The target is a DUF721 domain-containing protein with the sequence: MMKKKDVARPMAKRLTKALREKRRWFGLAVSPSCTQRGDVEDLIERLAASIEPKPNLRLMDYFSAAERAECAASTPLTASVEGGLAVLRVHLKDAPSIRSQLQRGEALEKHGLESLTMSGKIRLVRERMGLPKPKQKRR

The starting binder is a 117-residue nanobody, numbered sequentially along its chain: EVQLVESGGGLVQPGRSLTLSCAASGFTFSIIKRGWYRQAPGKQRELVAAILLRKTTYADSVKGRFTISRDNAKNSIYLQMNSLRPEDTALYYCAADETFGVYFDYWGQGTQVTVSS

Folding the sequences together gives this model.
């Protein structure tokens, strides 16, 4: 009878294709100096340009402080945030660098952006942030 | 390393106008905030105007008379000073910073503006 045996798998020295394509979503506090999406896009580009190799970042959601007061729910993560909220898509390989740069402490002062939460599921980030669901496309 | 060089100061009569310039060199994408400060003899240095992203801020004493502007192609900022008064007499400094905080880490040497009859 053959034994069931877990042999240490040879870990590839390179990430698999599936791992390289995985994404992480960061829920961000945004400086109250930002009032429109273009302001946040500029901060994200500034951040990306400061990291080698340049990370793949995409702004998914942005709600200014005024917009979020009208359409977002308060949550424990966002209750003390004075500015806007955003959701940033990051490739898995870049997530450690982005988390390090945007971790709580000085990130909001330094970058105008601060990470509140991160997940492999954008719906979970939106839920934790109290954000409305994206508008559905018509059928 | 950031270097800031002011120019455009001088002696002018009350009611006249003057444009200050500040050229920046020696830094990359890290500067997010730029501004003008002034210091009159015997007084503390005070903020005149600043740009953070698209938002401008002015001291109450200069609102409506002074305008800060930016030219990214020349890596420069300007201060247009209209309706000058003797109280505007000061050494004017260009300042820059890499953060959203209230302080500025980089300073020019200053350019003198003297408003006198």
């Amino acid at each position: 009878m053959m034994k069931k045996k877990d042999v240490a798998r040879p870990m590839a020295k390179r990430l698999t294709k599936a791992l390289r394509e995985k994404r992480r979503w960061f829920g961000l506090a945004v400086s109250p100096s930002c009032t429109q999406r273009g302001d946040v896009e500029d901060l994200i580009e500034r951040l990306a340009a400061s990291i080698e190799p340049k990370p793949n970042l995409r702004l998914m959601d942005y709600f200014s402080a005024a917009e979020r007061a009208e359409c977002a729910a308060s949550t424990p993560l966002t209750a003390s945030v004075e500015g806007g909220l955003a959701v940033l898509r990051v490739h898995l390989k870049d997530a450690p660098s982005i988390r390090s740069q945007l971790q709580r402490g000085e990130a909001l002062e330094k970058h105008g952006l601060e990470s509140l939460t991160m997940s492999g599921k954008i719906r979970l980030v939106r839920e934790r942030m109290g954000l409305p669901k994206p508008k559905q496309k018509r059928r | 390393e950031v270097q800031l060089v002011e120019s455009g100061g001088g002696l002018v009569q009350p009611g006249r106008s003057l444009t200050l310039s500040c050229a920046a060199s020696g830094f990359t994408f890290s500067i997010i905030k730029r501004g003008w400060y002034r210091q009159a003899p015997g007084k503390q240095r005070e903020l005149v105007a600043a740009i953070l992203l698209r938002k401008t801020t002015y001291a109450d004493s200069v609102k409506g008379r002074f305008t800060i502007s930016r030219d990214n192609a020349k890596n420069s900022i300007y201060l247009q000073m209209n309706s000058l008064r003797p109280e505007d007499t000061a050494l004017y400094y260009c300042a820059a910073d890499e953060t959203f905080g209230v302080y500025f880490d980089y300073w020019g040497q200053g350019t003198q503006v003297t408003v006198s009859s």

The site on the target comprises G38, D39, D42, L43, R46, S50, L108, E109 and K110 in helices, and S31, S33, C34, Q36 and G112 in loops. All structures and binding outcomes here are computed, and none has been checked by experiment. Each design is made from the best one so far, called the template.

The first design makes the substitution F100L in CDR3. The starting nanobody has no reliable placement on the target, so the contacts of F100 are unknown. With F100L in place, the binder is predicted to bind more tightly, and it becomes the template. L100 lies against target G112 and forms a backbone-to-backbone hydrogen bond with target E109. The smaller, more flexible side chain may fit this spot more easily.

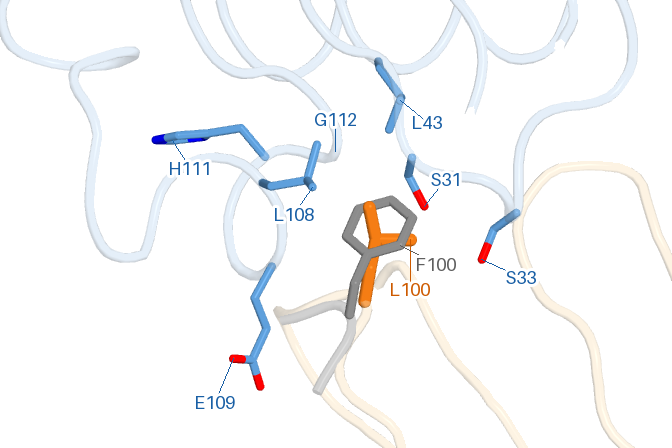
F100L, with the old side chain in gray, the new one in orange, and target residues including L43, E109 and G112 in blue. Only one of the repeated predictions is pictured each time, with dashes for its possible hydrogen bonds; the text goes by what most predictions agree on, which may be fewer bonds.

In CDR1, F29W enlarges an aromatic residue that rests on target S50 and K110. This binder should bind about as avidly as the template, which is kept. W29 retains the contact with S50 but not with K110, so the larger ring apparently finds no additional useful surface.

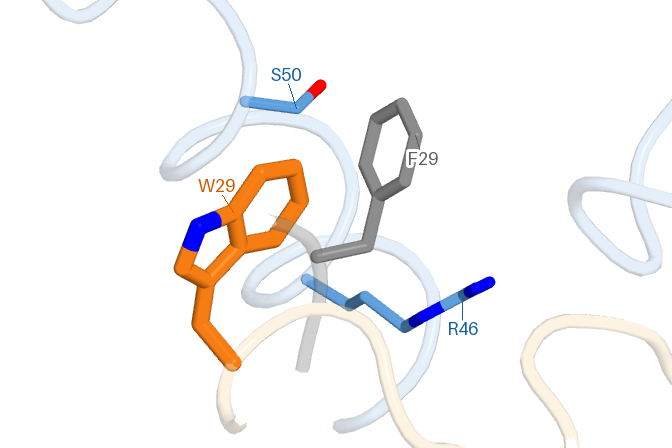
F29W near target R46 and S50, with the old binder laid onto the new pose.

L52V shortens a CDR2 side chain that lies against target S33. If this substitution is made, binding is likely to be poorer, and L52 stays. The variant cannot be placed with confidence. Valine branches closer to the backbone than leucine does, and it may lose reach or alter the shape of the loop.

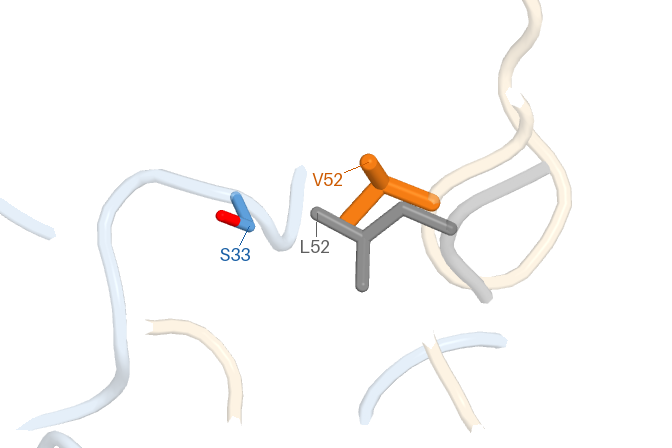
L52V beside target S33.

The next design combines F29L, I32L and V102P. In the template, F29 touches target S50 and K110, its CDR1 neighbor I32 touches target R46, and V102 in CDR3 has no steady partner. Predicted affinity stands above that of the template, and all three substitutions are carried forward. L29 now meets R46 and K110, L32 reaches target L43 as well as R46, and P102 grazes target E109. Binder S30 also gains a hydrogen bond to R46. CDR1 seems to fit better around this arginine, although no single substitution can take the credit.

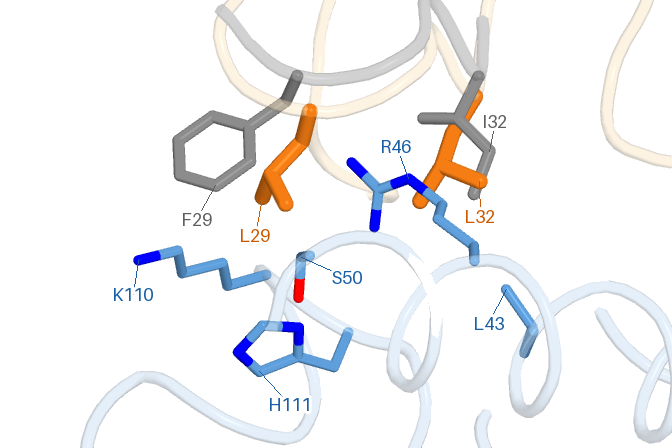
F29L and I32L with target L43, R46, S50, K110 and H111.

L32D puts a carboxylate in place of the leucine that contacts target L43 and R46. It yields a binder predicted to grip far less firmly, and the template stands. No dependable pose emerges. Aspartate could in principle pair with arginine, but this position probably needs a nonpolar surface against L43 and the hydrocarbon stem of R46.

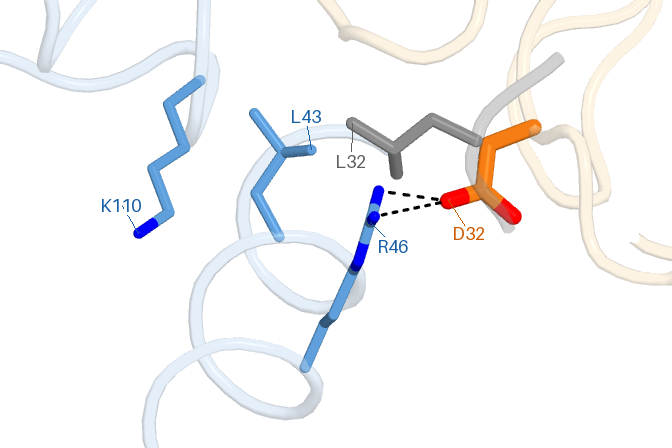
L32D with target L43, R46 and K110.

G101S adds a small side chain in CDR3, where glycine only brushes target E109. With this substitution, the modelled binder binds more tightly and becomes the template. S101 makes fuller contact with E109. That contact may help, or replacing glycine may simply restrain the loop.

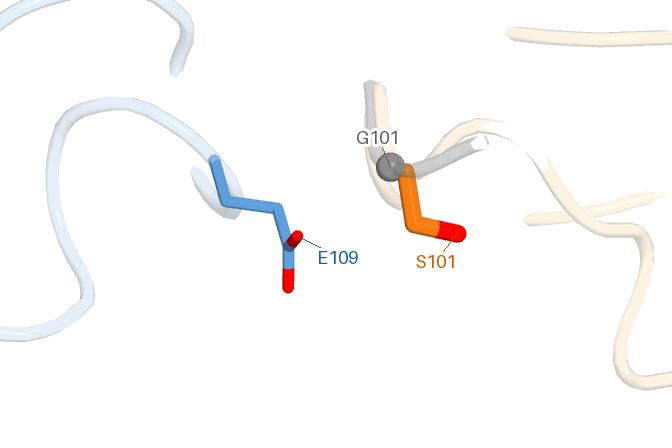
G101S beside target E109.

L100F restores the original phenylalanine at a position whose backbone is hydrogen-bonded to that of target E109. The binder is expected to bind less avidly than the template, so L100 is retained. F100 keeps the hydrogen bond and spreads across target S31, S33, L43, E109, H111 and G112. Binder R54 gains a hydrogen bond to the backbone of target G38 and a salt bridge with target D39, while binder L32 loses its contact with L43. The ring may crowd L32 away from its partner, a reminder that more contacts need not mean a better fit.

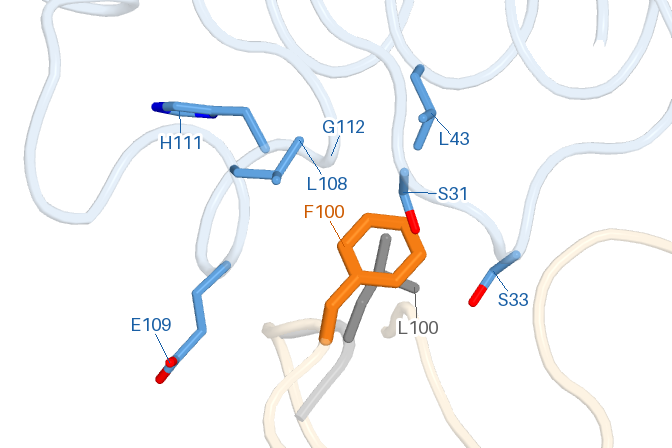
L100F among target S31, S33, L43, L108, E109, H111 and G112.

L53Y changes a CDR2 leucine that nestles among target S33, C34, D39 and L43. Binding is likely to be far poorer, and the substitution is dropped. The variant has no trustworthy placement, which suggests that the long, rigid phenol does not fit the space leucine occupies.

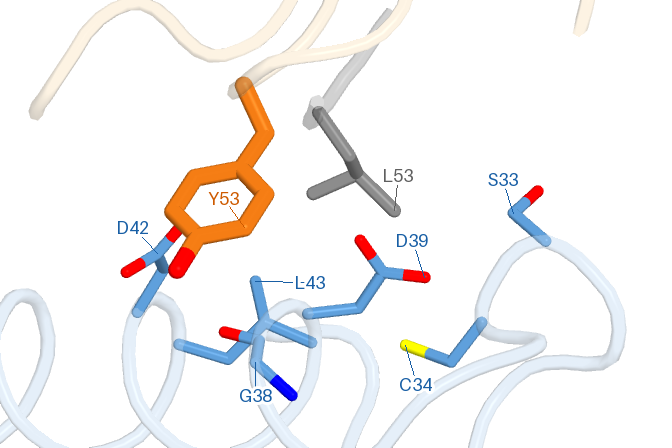
L53Y laid onto the earlier design's pose, near target S33, C34, D39 and L43.

L53Q offers the same target residues a polar side chain closer to leucine in size. Computed affinity falls far below that of the template, so L53 remains. Again the binder finds no convincing pose. Size alone is unlikely to explain both results, and the position appears to need a compact side chain that is also nonpolar.

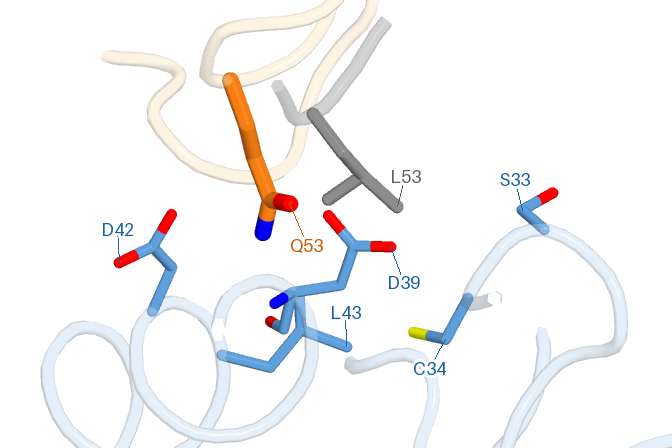
L53Q laid onto the earlier design's pose, near target S33, C34, D39, D42 and L43.

S101A removes the hydroxyl from the serine that leans on target E109. It yields a binder predicted to grip about as firmly, and the template keeps S101. A101 only skims E109, while binder R54 gains a hydrogen bond to the backbone of target G38 and binder L100 touches target S33. The hydroxyl seems dispensable, so the earlier gain may come from having a small side chain in place of glycine.

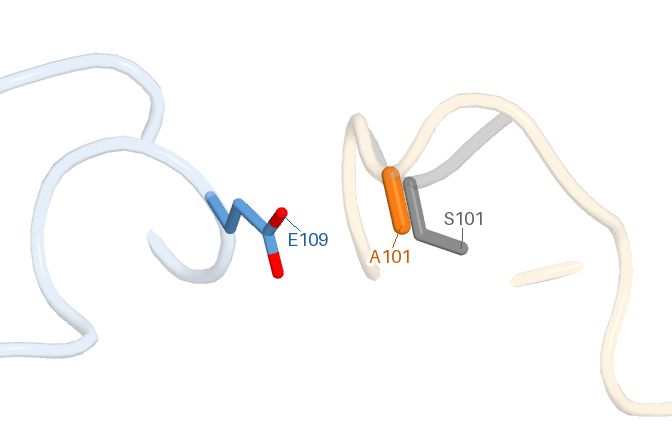
S101A beside target E109.

S101W replaces the same serine, next to target E109, with an indole. Once this change is made, the binder is predicted to bind far more loosely, and the template is unchanged. Its position on the target becomes uncertain. Since serine and alanine are both accepted, excess bulk is the likely cause.

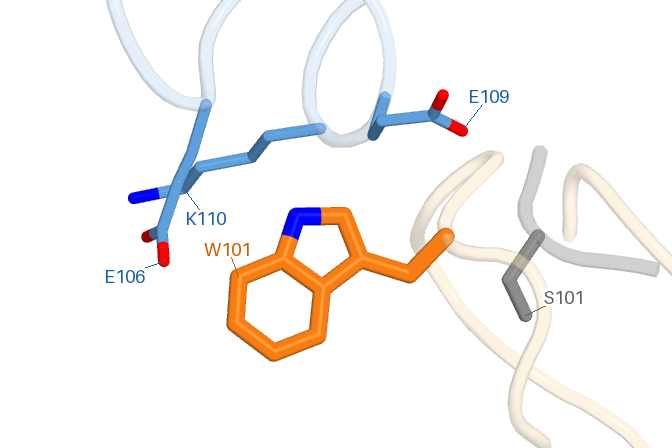
S101W with target E106, E109 and K110.

In CDR2, R54P replaces an arginine that lies against target G38 and forms a salt bridge with target D42. This binder should bind far less avidly than the template, and R54 is kept. No reliable complex is modelled. Proline removes the charge pairing and also constrains the backbone, and either effect could account for the loss.

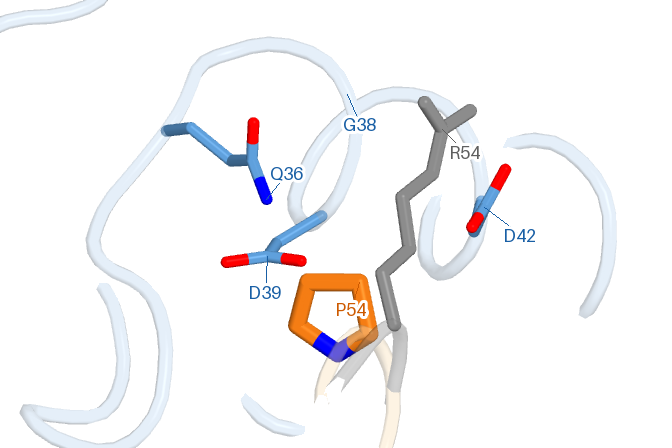
R54P laid onto the earlier design's pose, near target Q36, G38, D39 and D42.

Another design joins L29S, K33R and S101G. In the template, L29 touches target R46, K33 in CDR1 has no lasting target contact, and S101 touches target E109. If all three are made, binding is likely to be far poorer, and none is carried forward. The variant cannot be positioned with confidence. S101G undoes an earlier gain and L29S removes nonpolar surface beside R46, but their effects cannot be separated from each other or from that of K33R.

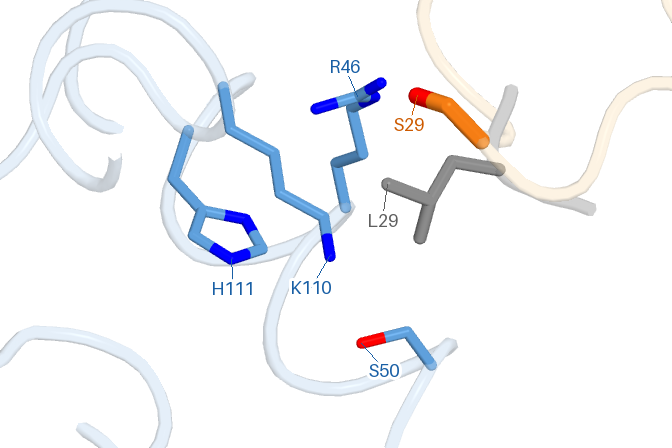
L29S laid onto the earlier design's pose, near target R46, S50, K110 and H111.

L52K introduces a charge at a CDR2 leucine that by now touches target S33 only lightly. Predicted affinity stands far below that of the template, which is retained. There is no credible pose to inspect, and so faint a contact hardly explains the loss. Taken with L52V, the result suggests that leucine helps to hold CDR2 in shape.

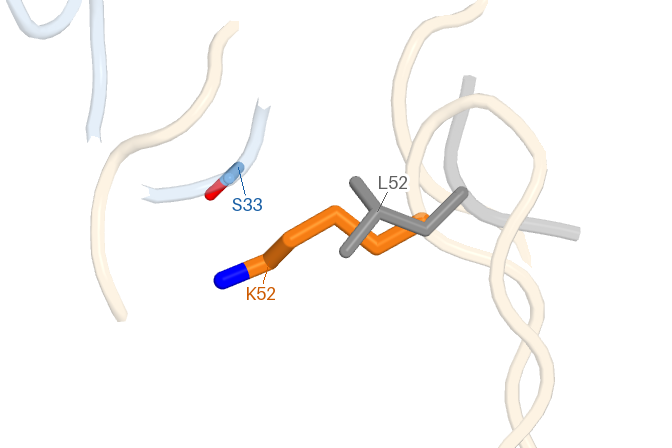
L52K beside target S33.

D97S removes a negative charge from a CDR3 position with no steady target contact. It yields a binder expected to grip more firmly, and the substitution is adopted. S97 has no steady partner either, but binder R54 gains a hydrogen bond to the backbone of target G38. That bond also appears with L100F and S101A, neither of which improves the prediction, so the contacts leave the gain unexplained. An indirect effect on loop shape or overall charge is possible.

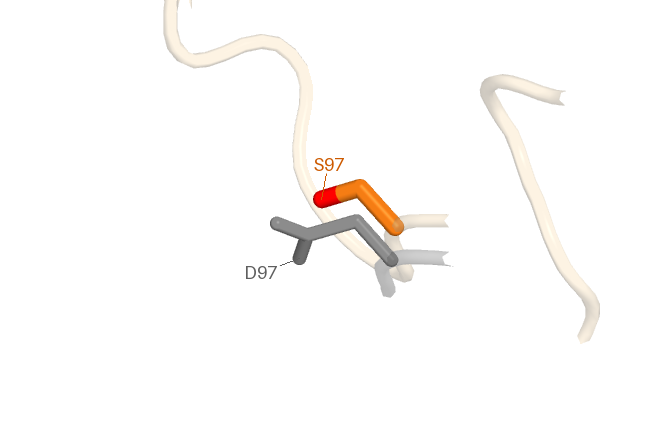
D97S, with no target residue close enough to be drawn.

The best design overall carries F29L, I32L, D97S, F100L, G101S and V102P. It is predicted to bind far better than the starting nanobody, although its interface is modelled with only moderate confidence. Its sequence is: EVQLVESGGGLVQPGRSLTLSCAASGFTLSILKRGWYRQAPGKQRELVAAILLRKTTYADSVKGRFTISRDNAKNSIYLQMNSLRPEDTALYYCAASETLSPYFDYWGQGTQVTVSS

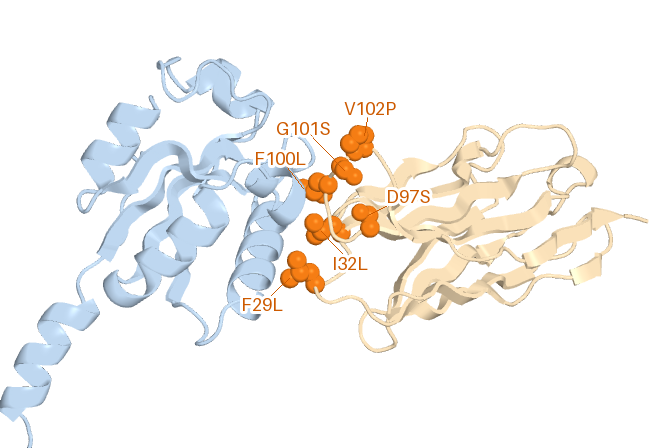
The final complex, with the target in pale blue, the binder in pale orange, and the side chains that differ from the start as orange spheres.

Against this target, the predictions favor medium-sized aliphatic side chains around target L43 and R46, flanked by polar contacts. In CDR1, L29 and L32 lie against R46, which also hydrogen-bonds to binder S30 and the backbone of binder E98. In CDR2, L53 covers target S33, C34, D39 and L43, R54 supplies a positive charge for target D42, and leucine is preferred at 52 despite its modest contact. In CDR3, T99 rests on target E109 and K110, L100 pairs its backbone with that of E109, and position 101 suits a small residue, serine or alanine. Serine is favored over aspartate at binder position 97, away from direct contact.

The predictions disfavor charged or polar replacements for the binder's leucines at 32, 52 and 53, aromatic bulk at 53, 100 and 101, valine at 52, proline at 54 and a return to glycine at 101.